Designing a nanobody against an LprI-like protein

The target was the lysozyme inhibitor LprI-like N-terminal domain-containing protein from a Polaromonas bacterium.

Target sequence: MKYAMLVLALSAPLAFGQAECDRHCAQVETSAKFKEADAELNRVYKRLLSSLPQAQRSRLRVEQRRWVHDVRDASCTKRIETEWGRSCPTTWCLVAEEQCRASETVERTKQLEEIMVRGPR

Starting nanobody, numbered sequentially along the chain: EVQLVESGGGLVQPGGSLRLSCVGSGRTDIIFFMGWYRQAPGQEPEFLARIFRNGNTNYADSVKGRFTISRDLAKSTVYLQMDYLKPEDTAVYYCNAALRRTFTEAWGQGTQVTVSS

Computed backbone of the complex, before any changes:
């Protein structure tokens, strides 16, 4: 094998310590995408609330709080534990978990938009 | 265990384009992201781009707008489209992947890209 493989091996361990911007940039971008998705969810949620009668509004509030805790946050933590293991020693697990939360948040926004189009059950 | 094999390097004129490929094999189910680095002689390796399993991408500022990462999940393959190539893009280009569960990275052997008139 060519010595280019040896250069990679020498750089890879140091690159993790020297690639702090590499992981940090991924964390910043992932955090920004989650914040954007969360802000959009909240806009859609408020619009849907304002379109509903009082009884349905109360039900939606309960359902949304339960979704945040049980579907988004708890299930994403559990999924990362399953896919990565409980004791992940890298920040990549944090990136993966926040990607999970962002994806769930985008999907919930679509669900709430569907309710606005079709009407409440 | 994951093996990565790069291809698509070669000689290209300034202003030209080249597409690199990286095929993963083995335990590809545990790949979290695949990405590209490059190293010119006497320089430290430089991060270029990565694509996560969820499709999100990161790019180094030095290549934004000129390089595009994409993938084919069914083939466990990632691509680097390089446009408007310059002599300073001359380097060995390496594919890498981060692995879940083992917390390690896999690296390819590299492919030479030479931009010269």
């Amino acid at each position: 094998m060519k010595y280019a493989m040896l250069v990679l091996a020498l750089s890879a361990p140091l690159a993790f310590g020297q690639a702090e911007c590499d992981r940090h940039c991924a964390q910043v971008e992932t955090s920004a995408k989650f914040k954007e998705a969360d802000a959009e969810l909240n806009r859609v949620y408020k619009r849907l609330l304002s379109s509903l009668p009082q009884a349905q509004r109360s039900r939606l509030r309960v359902e949304q709080r339960r979704w945040v805790h049980d579907v988004r946050d708890a299930s994403c933590t559990k999924r990362i534990e399953t896919e990565w293991g409980r004791s992940c020693p890298t920040t990549w697990c944090l990136v993966a978990e926040e990607q999970c939360r962002a994806s769930e948040t985008v999907e919930r926004t679509k669900q709430l938009e569907e309710i606005m189009v079709r009407g409440p059950r | 265990e994951v093996q990565l094999v790069e291809s698509g390097g070669g000689l290209v004129q300034p202003g030209g384009s080249l597409r690199l490929s990286c095929v993963g094999s083995g335990r590809t189910d545990i790949i979290f992201f695949m990405g590209w680095y490059r190293q010119a002689p006497g320089q430290e390796p430089e991060f270029l781009a990565r694509i996560f399993r969820n499709g999100n991408t990161n790019y180094a500022d030095s290549v934004k707008g000129r390089f595009t990462i994409s993938r084919d999940l069914a083939k466990s393959t990632v691509y680097l489209q390089m446009d408007y190539l310059k002599p300073e893009d001359t380097a060995v280009y390496y594919c890498n992947a981060a692995l879940r569960r083992t917390f390690t990275e896999a690296w390819g052997q590299g492919t030479q890209v030479t931009v010269s008139s």

Every structure and binding effect described here was predicted by computer, and none was measured.

What we modeled first was glutamate 105 to proline, and it appeared to impair binding relative to the starting nanobody. Glu105, in the binder's CDR3, had only grazed the target's Trp92, and the variant could not be placed reliably. So faint a contact explained little, although proline may have constrained the backbone. The starting sequence remained the template, meaning the best design so far and the basis for the next mutation.

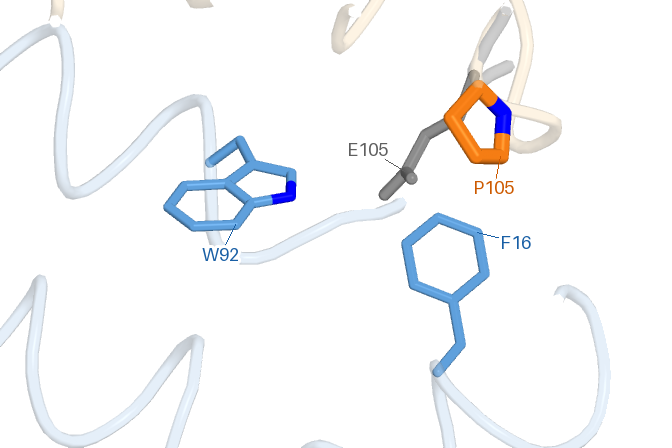
Glutamate 105 to proline, overlaid on the template's pose near target Phe16 and Trp92, with the old side chain gray, the new one orange and target residues blue. Only one of the repeated predictions is pictured each time, with dashes for its possible hydrogen bonds; some don't hold up in repeat predictions, and the text doesn't count them.

Against the template, asparagine 54 to tyrosine was predicted to make a poorer binder. Asn54, in CDR2, had formed a hydrogen bond with the target's Gln99, whereas the tyrosine variant had no dependable pose. A bulky ring probably could not reproduce the geometry of that small amide.

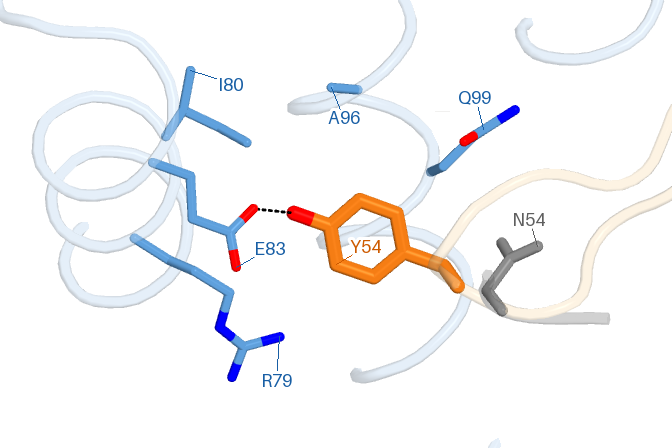
Asparagine 54 to tyrosine, with target Arg79, Ile80, Glu83, Ala96 and Gln99.

Introduced into CDR2, phenylalanine 52 to isoleucine lowered the predicted affinity. Phe52 had rested against the target's Trp92, Val95 and Gln99, and without it the binding mode was uncertain. Isoleucine is hydrophobic too, so the loss suggested that the flat ring mattered.

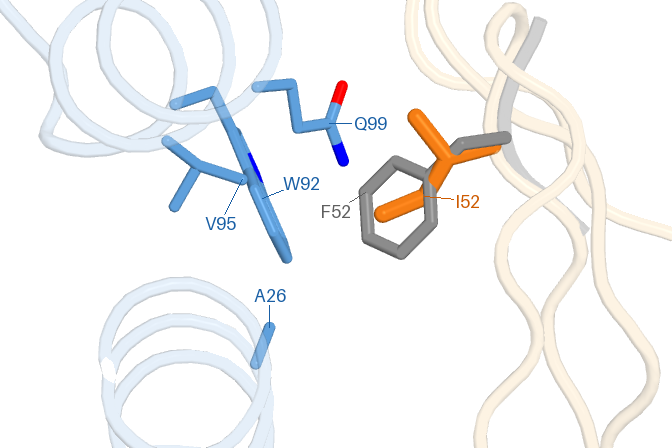
Phenylalanine 52 to isoleucine, overlaid on the template's pose near target Ala26, Trp92, Val95 and Gln99.

With glutamate 105 changed to alanine, the nanobody was expected to bind more loosely. Again the light touch on target Trp92 gave way to an uncertain pose. Alanine is easy on a backbone, so we could infer that the glutamate side chain itself contributed something.

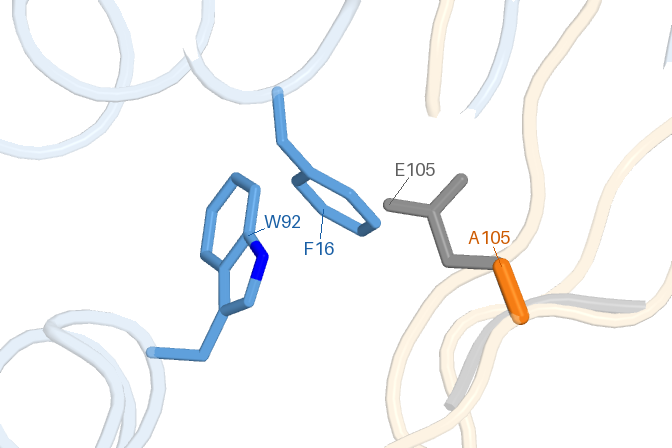
Glutamate 105 to alanine, overlaid on the template's pose near target Phe16 and Trp92.

Next we modeled asparagine 54 to leucine, and it appeared to weaken binding. No trustworthy pose emerged. Leucine is close to asparagine in shape but cannot hydrogen-bond to target Gln99 through its side chain, so the polar amide seemed to be what counted.

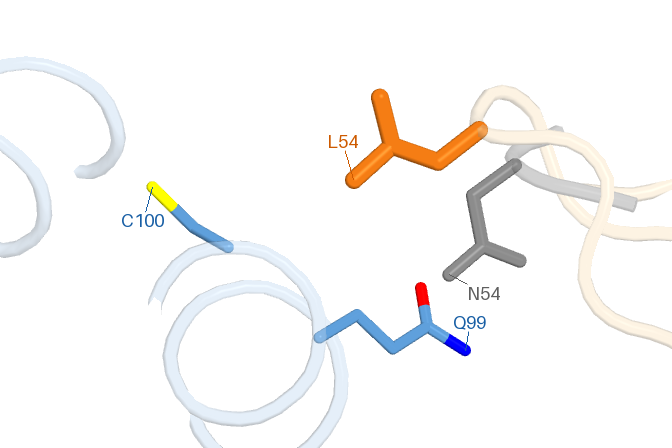
Asparagine 54 to leucine, with target Gln99 and Cys100.

Compared with the template, arginine 50 to serine was predicted to leave a weaker binder. Arg50, in CDR2, had made a salt bridge with the target's Asp22. Serine has neither the charge nor the reach, which may be why its variant found no convincing position.

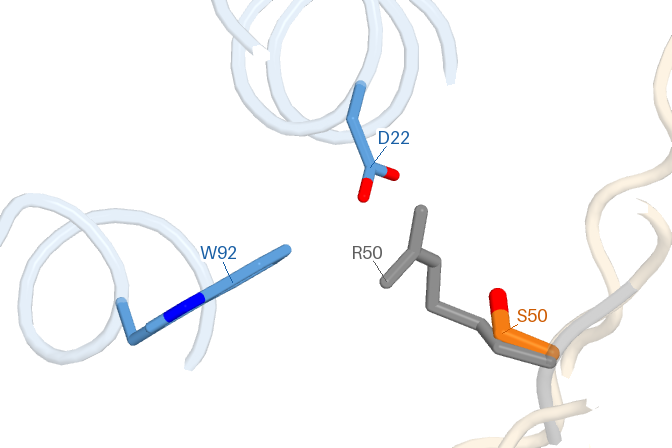
Arginine 50 to serine, overlaid on the template's pose near target Asp22 and Trp92.

In CDR3, arginine 101 to tyrosine compromised the computed affinity. Arg101 had hydrogen-bonded to the target backbone at Thr82 and Glu83, and the new complex was poorly defined. Arginine's flexible, donor-rich side chain presumably suited backbone carbonyls better than a stiff ring did.

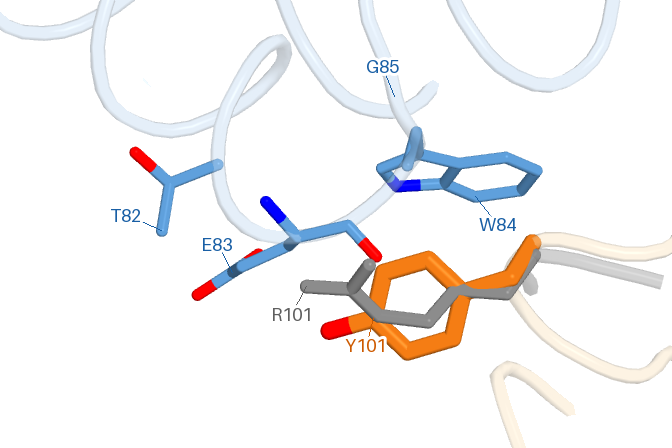
Arginine 101 to tyrosine, overlaid on the template's pose near target Thr82, Glu83, Trp84 and Gly85.

Once asparagine 58 became tyrosine, the nanobody was predicted to hold the target less tightly. This CDR2 residue had lain against the target's Ala26, on a helix. The variant's pose was unreliable, so crowding by the larger ring was only a possible cause.

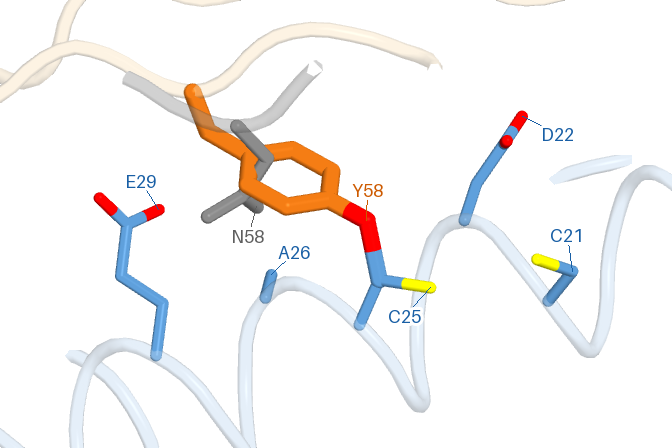
Asparagine 58 to tyrosine, with target Cys21, Asp22, Cys25, Ala26 and Glu29.

We then modeled arginine 100 to tyrosine, which appeared to impair binding. Arg100, in CDR3, had leaned on the target's Glu83 and Trp84 and formed a salt bridge with Glu83. The variant did not dock convincingly, perhaps because tyrosine lacks arginine's long, flexible, positively charged arm. The template was still the starting sequence.

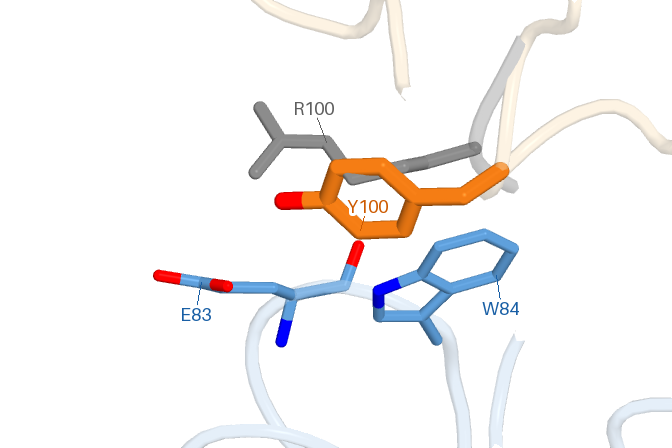
Arginine 100 to tyrosine, overlaid on the template's pose near target Glu83 and Trp84.

Against that template, arginine 53 to serine was predicted to make a better binder. Neither residue at this CDR2 position touched the target consistently. The pose shifted, and the binder's Arg100 lost its salt bridge to target Glu83, so the contacts did not account for the gain. This design became the template.

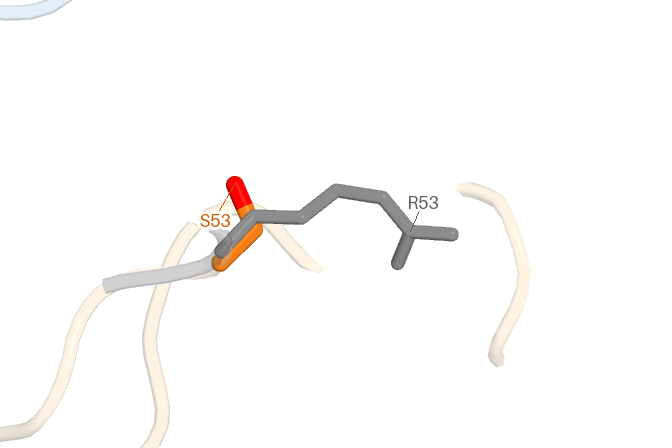
Arginine 53 to serine, with no target residue near enough to be drawn.

Introduced into the new template, phenylalanine 52 to asparagine sharply reduced the predicted affinity. The ring's contacts with target Trp92, Val95 and Gln99 gave way to an unresolved pose. A small polar amide probably could not cover this largely hydrophobic patch.

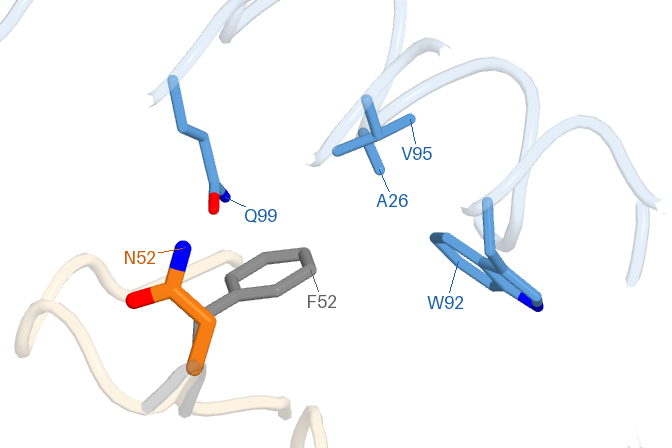
Phenylalanine 52 to asparagine, overlaid on the template's pose near target Ala26, Trp92, Val95 and Gln99.

With phenylalanine 33 changed to tyrosine, the nanobody was expected to bind far more loosely. Phe33, in CDR1, had sat against the target's Trp92, and the variant had no secure placement. The only addition was a hydroxyl, which suggested a snug site with little tolerance for an extra polar group.

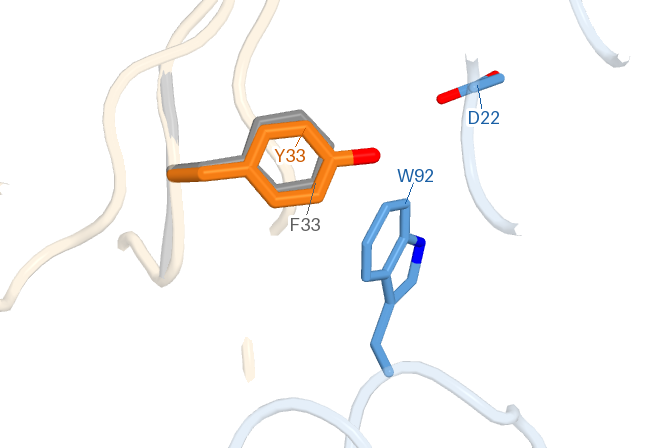
Phenylalanine 33 to tyrosine, overlaid on the template's pose near target Asp22 and Trp92.

The next design modeled arginine 100 to glycine, and it appeared to damage binding severely. Arg100 had still been in contact with target Glu83 and Trp84, whereas the glycine variant had no reliable pose. Since the salt bridge was already gone, the likelier losses were side-chain packing and loop stiffness.

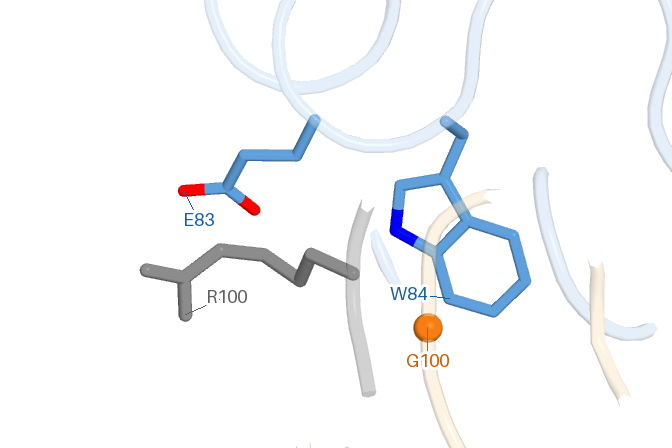
Arginine 100 to glycine, with target Glu83 and Trp84.

Relative to the template, glutamate 105 to isoleucine was predicted to give a much poorer binder. Glu105 still only brushed target Trp92, yet replacing it again left the pose in doubt. Hydrophobic bulk was apparently no substitute for the carboxylate.

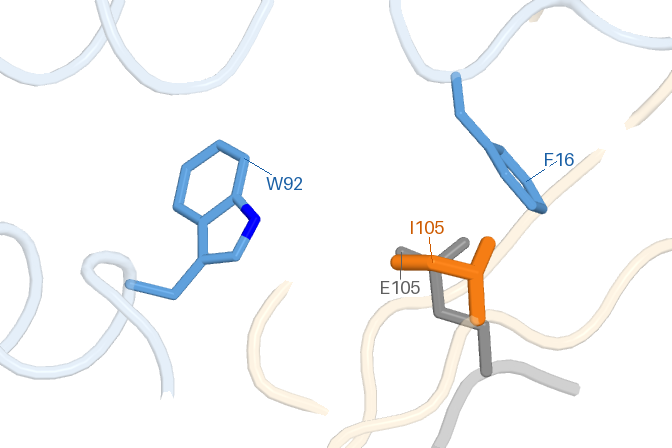
Glutamate 105 to isoleucine, with target Phe16 and Trp92.

Placed in the binder, phenylalanine 52 to tyrosine roughly conserved the predicted affinity. Tyr52 kept the contacts with target Val95 and Gln99 but lost Trp92, while the framework residues Pro45 and Phe47 gained contact with target Ala15 and Asp22, respectively. An aromatic ring seemed to be sufficient here. With no clear gain, the template kept phenylalanine.

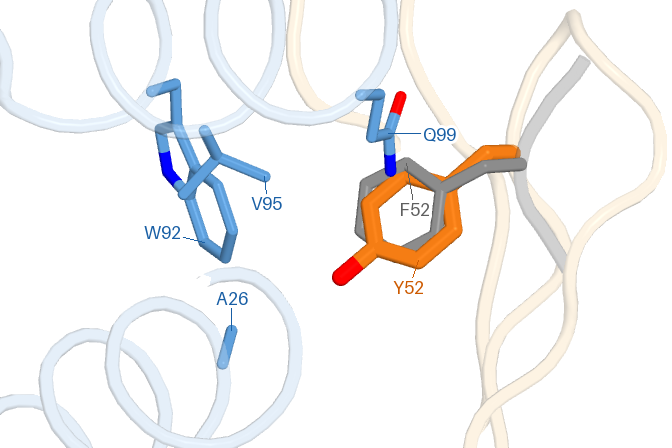
Phenylalanine 52 to tyrosine, with target Ala26, Trp92, Val95 and Gln99.

Once asparagine 56 became tryptophan, the nanobody was predicted to bind more tightly. Asn56, in CDR2, had scarcely reached the target's Lys33 and Gln99. Trp56 settled against both, as well as Thr30 and Ala102, and the binder's Phe47 picked up contact with target Asp22. The broad indole probably filled unused space between helices, where even polar residues offer carbon atoms to pack against. This design, carrying Ser53 and Trp56, became the template.

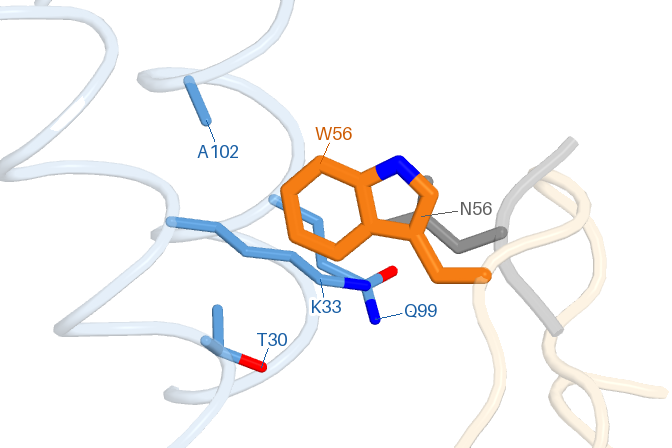
Asparagine 56 to tryptophan, with target Thr30, Lys33, Gln99 and Ala102.

What we modeled next was phenylalanine 103 to glutamine, and it appeared to enhance binding. Phe103, in CDR3, had lain against the target's Trp84, Cys88 and Pro89. Gln103 kept the packing on Trp84 and Pro89 and added hydrogen bonds to the backbone of Trp84 and Ser87. Elsewhere in the binder, Glu105 gained a hydrogen bond to target Trp92, and Arg101 lost its bond to the backbone of target Thr82. Where a target helix runs into a loop, backbone groups are often exposed, and an amide could plausibly satisfy them as a phenyl ring could not. Gln103 was carried into the template.

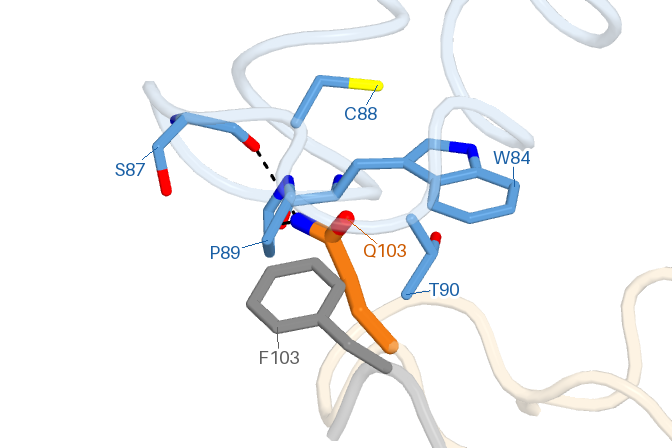
Phenylalanine 103 to glutamine, with target Trp84, Ser87, Cys88, Pro89 and Thr90.

Against this updated template, phenylalanine 52 to tyrosine was predicted to leave binding about the same. Tyr52 again held target Val95 and Gln99 without Trp92, and the binder's Trp56 lost touch with target Thr30. The hydroxyl seemed tolerated but unhelpful, so phenylalanine stayed.

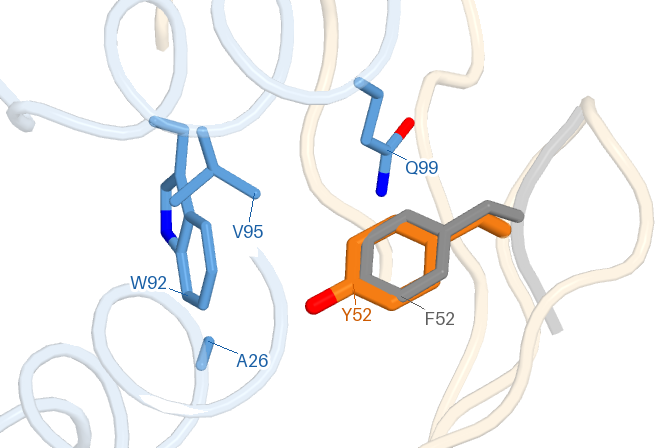
Phenylalanine 52 to tyrosine, with target Ala26, Trp92, Val95 and Gln99.

Introduced into the same template, glutamate 105 to threonine lowered the computed affinity. Glu105 had by now been hydrogen-bonded to target Trp92, whereas Thr105 merely skimmed target Gln18. Threonine is polar but was probably too short to reach the tryptophan. As at this position before, nothing replaced the long carboxylate side chain, and the template kept it.

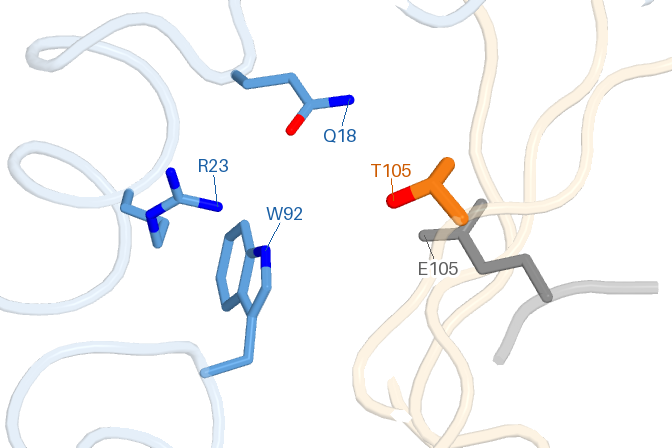
Glutamate 105 to threonine, with target Gln18, Arg23 and Trp92.

The best design overall therefore combined arginine 53 to serine, asparagine 56 to tryptophan and phenylalanine 103 to glutamine. It was predicted to bind far better than the starting nanobody, although confidence in its modeled interface was only moderate.

Final sequence: EVQLVESGGGLVQPGGSLRLSCVGSGRTDIIFFMGWYRQAPGQEPEFLARIFSNGWTNYADSVKGRFTISRDLAKSTVYLQMDYLKPEDTAVYYCNAALRRTQTEAWGQGTQVTVSS

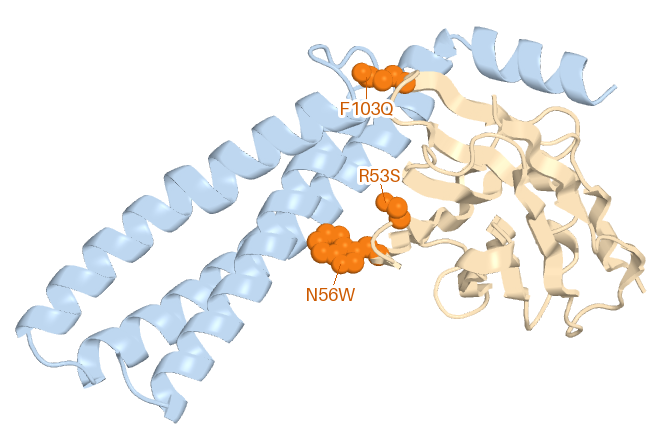
The whole final complex, with the target pale blue, the binder pale orange and the side chains that differ from the start as orange spheres.

So what did this target want? The predictions favored aromatic cover for the helical patch around its Trp92, Val95 and Gln99, supplied by the binder's Phe32, Phe33 and Phe52. Position 33 preferred phenylalanine to tyrosine, while position 52 accepted either ring but neither isoleucine nor asparagine. Beside them, a large tryptophan at binder position 56 reached across to target Thr30, Lys33 and Ala102.

Around that core, the predictions favored polar side chains of the right length: glutamine at binder position 103 for the target backbone at Trp84 and Ser87, glutamate at 105 for target Trp92, and arginine at 100 to lie along target Glu83 and Trp84. In the final model, the binder's Arg50 packed against target Trp92, Asn58 hydrogen-bonded to target Glu29, and the framework's Tyr37 and Phe47 met target Asp22. Serine was preferred to arginine at binder position 53, for reasons the contacts did not reveal.

The mutations to avoid, by these predictions, were those that shortened the binder's Arg50, Arg100 or Glu105, made Asn54 or Glu105 hydrophobic, or put tyrosine at 33, 54, 58, 100 or 101. Added bulk was favored where a residue had fallen short of a packable surface, as at 56, and an amide was favored over a ring where the target offered its backbone, as at 103.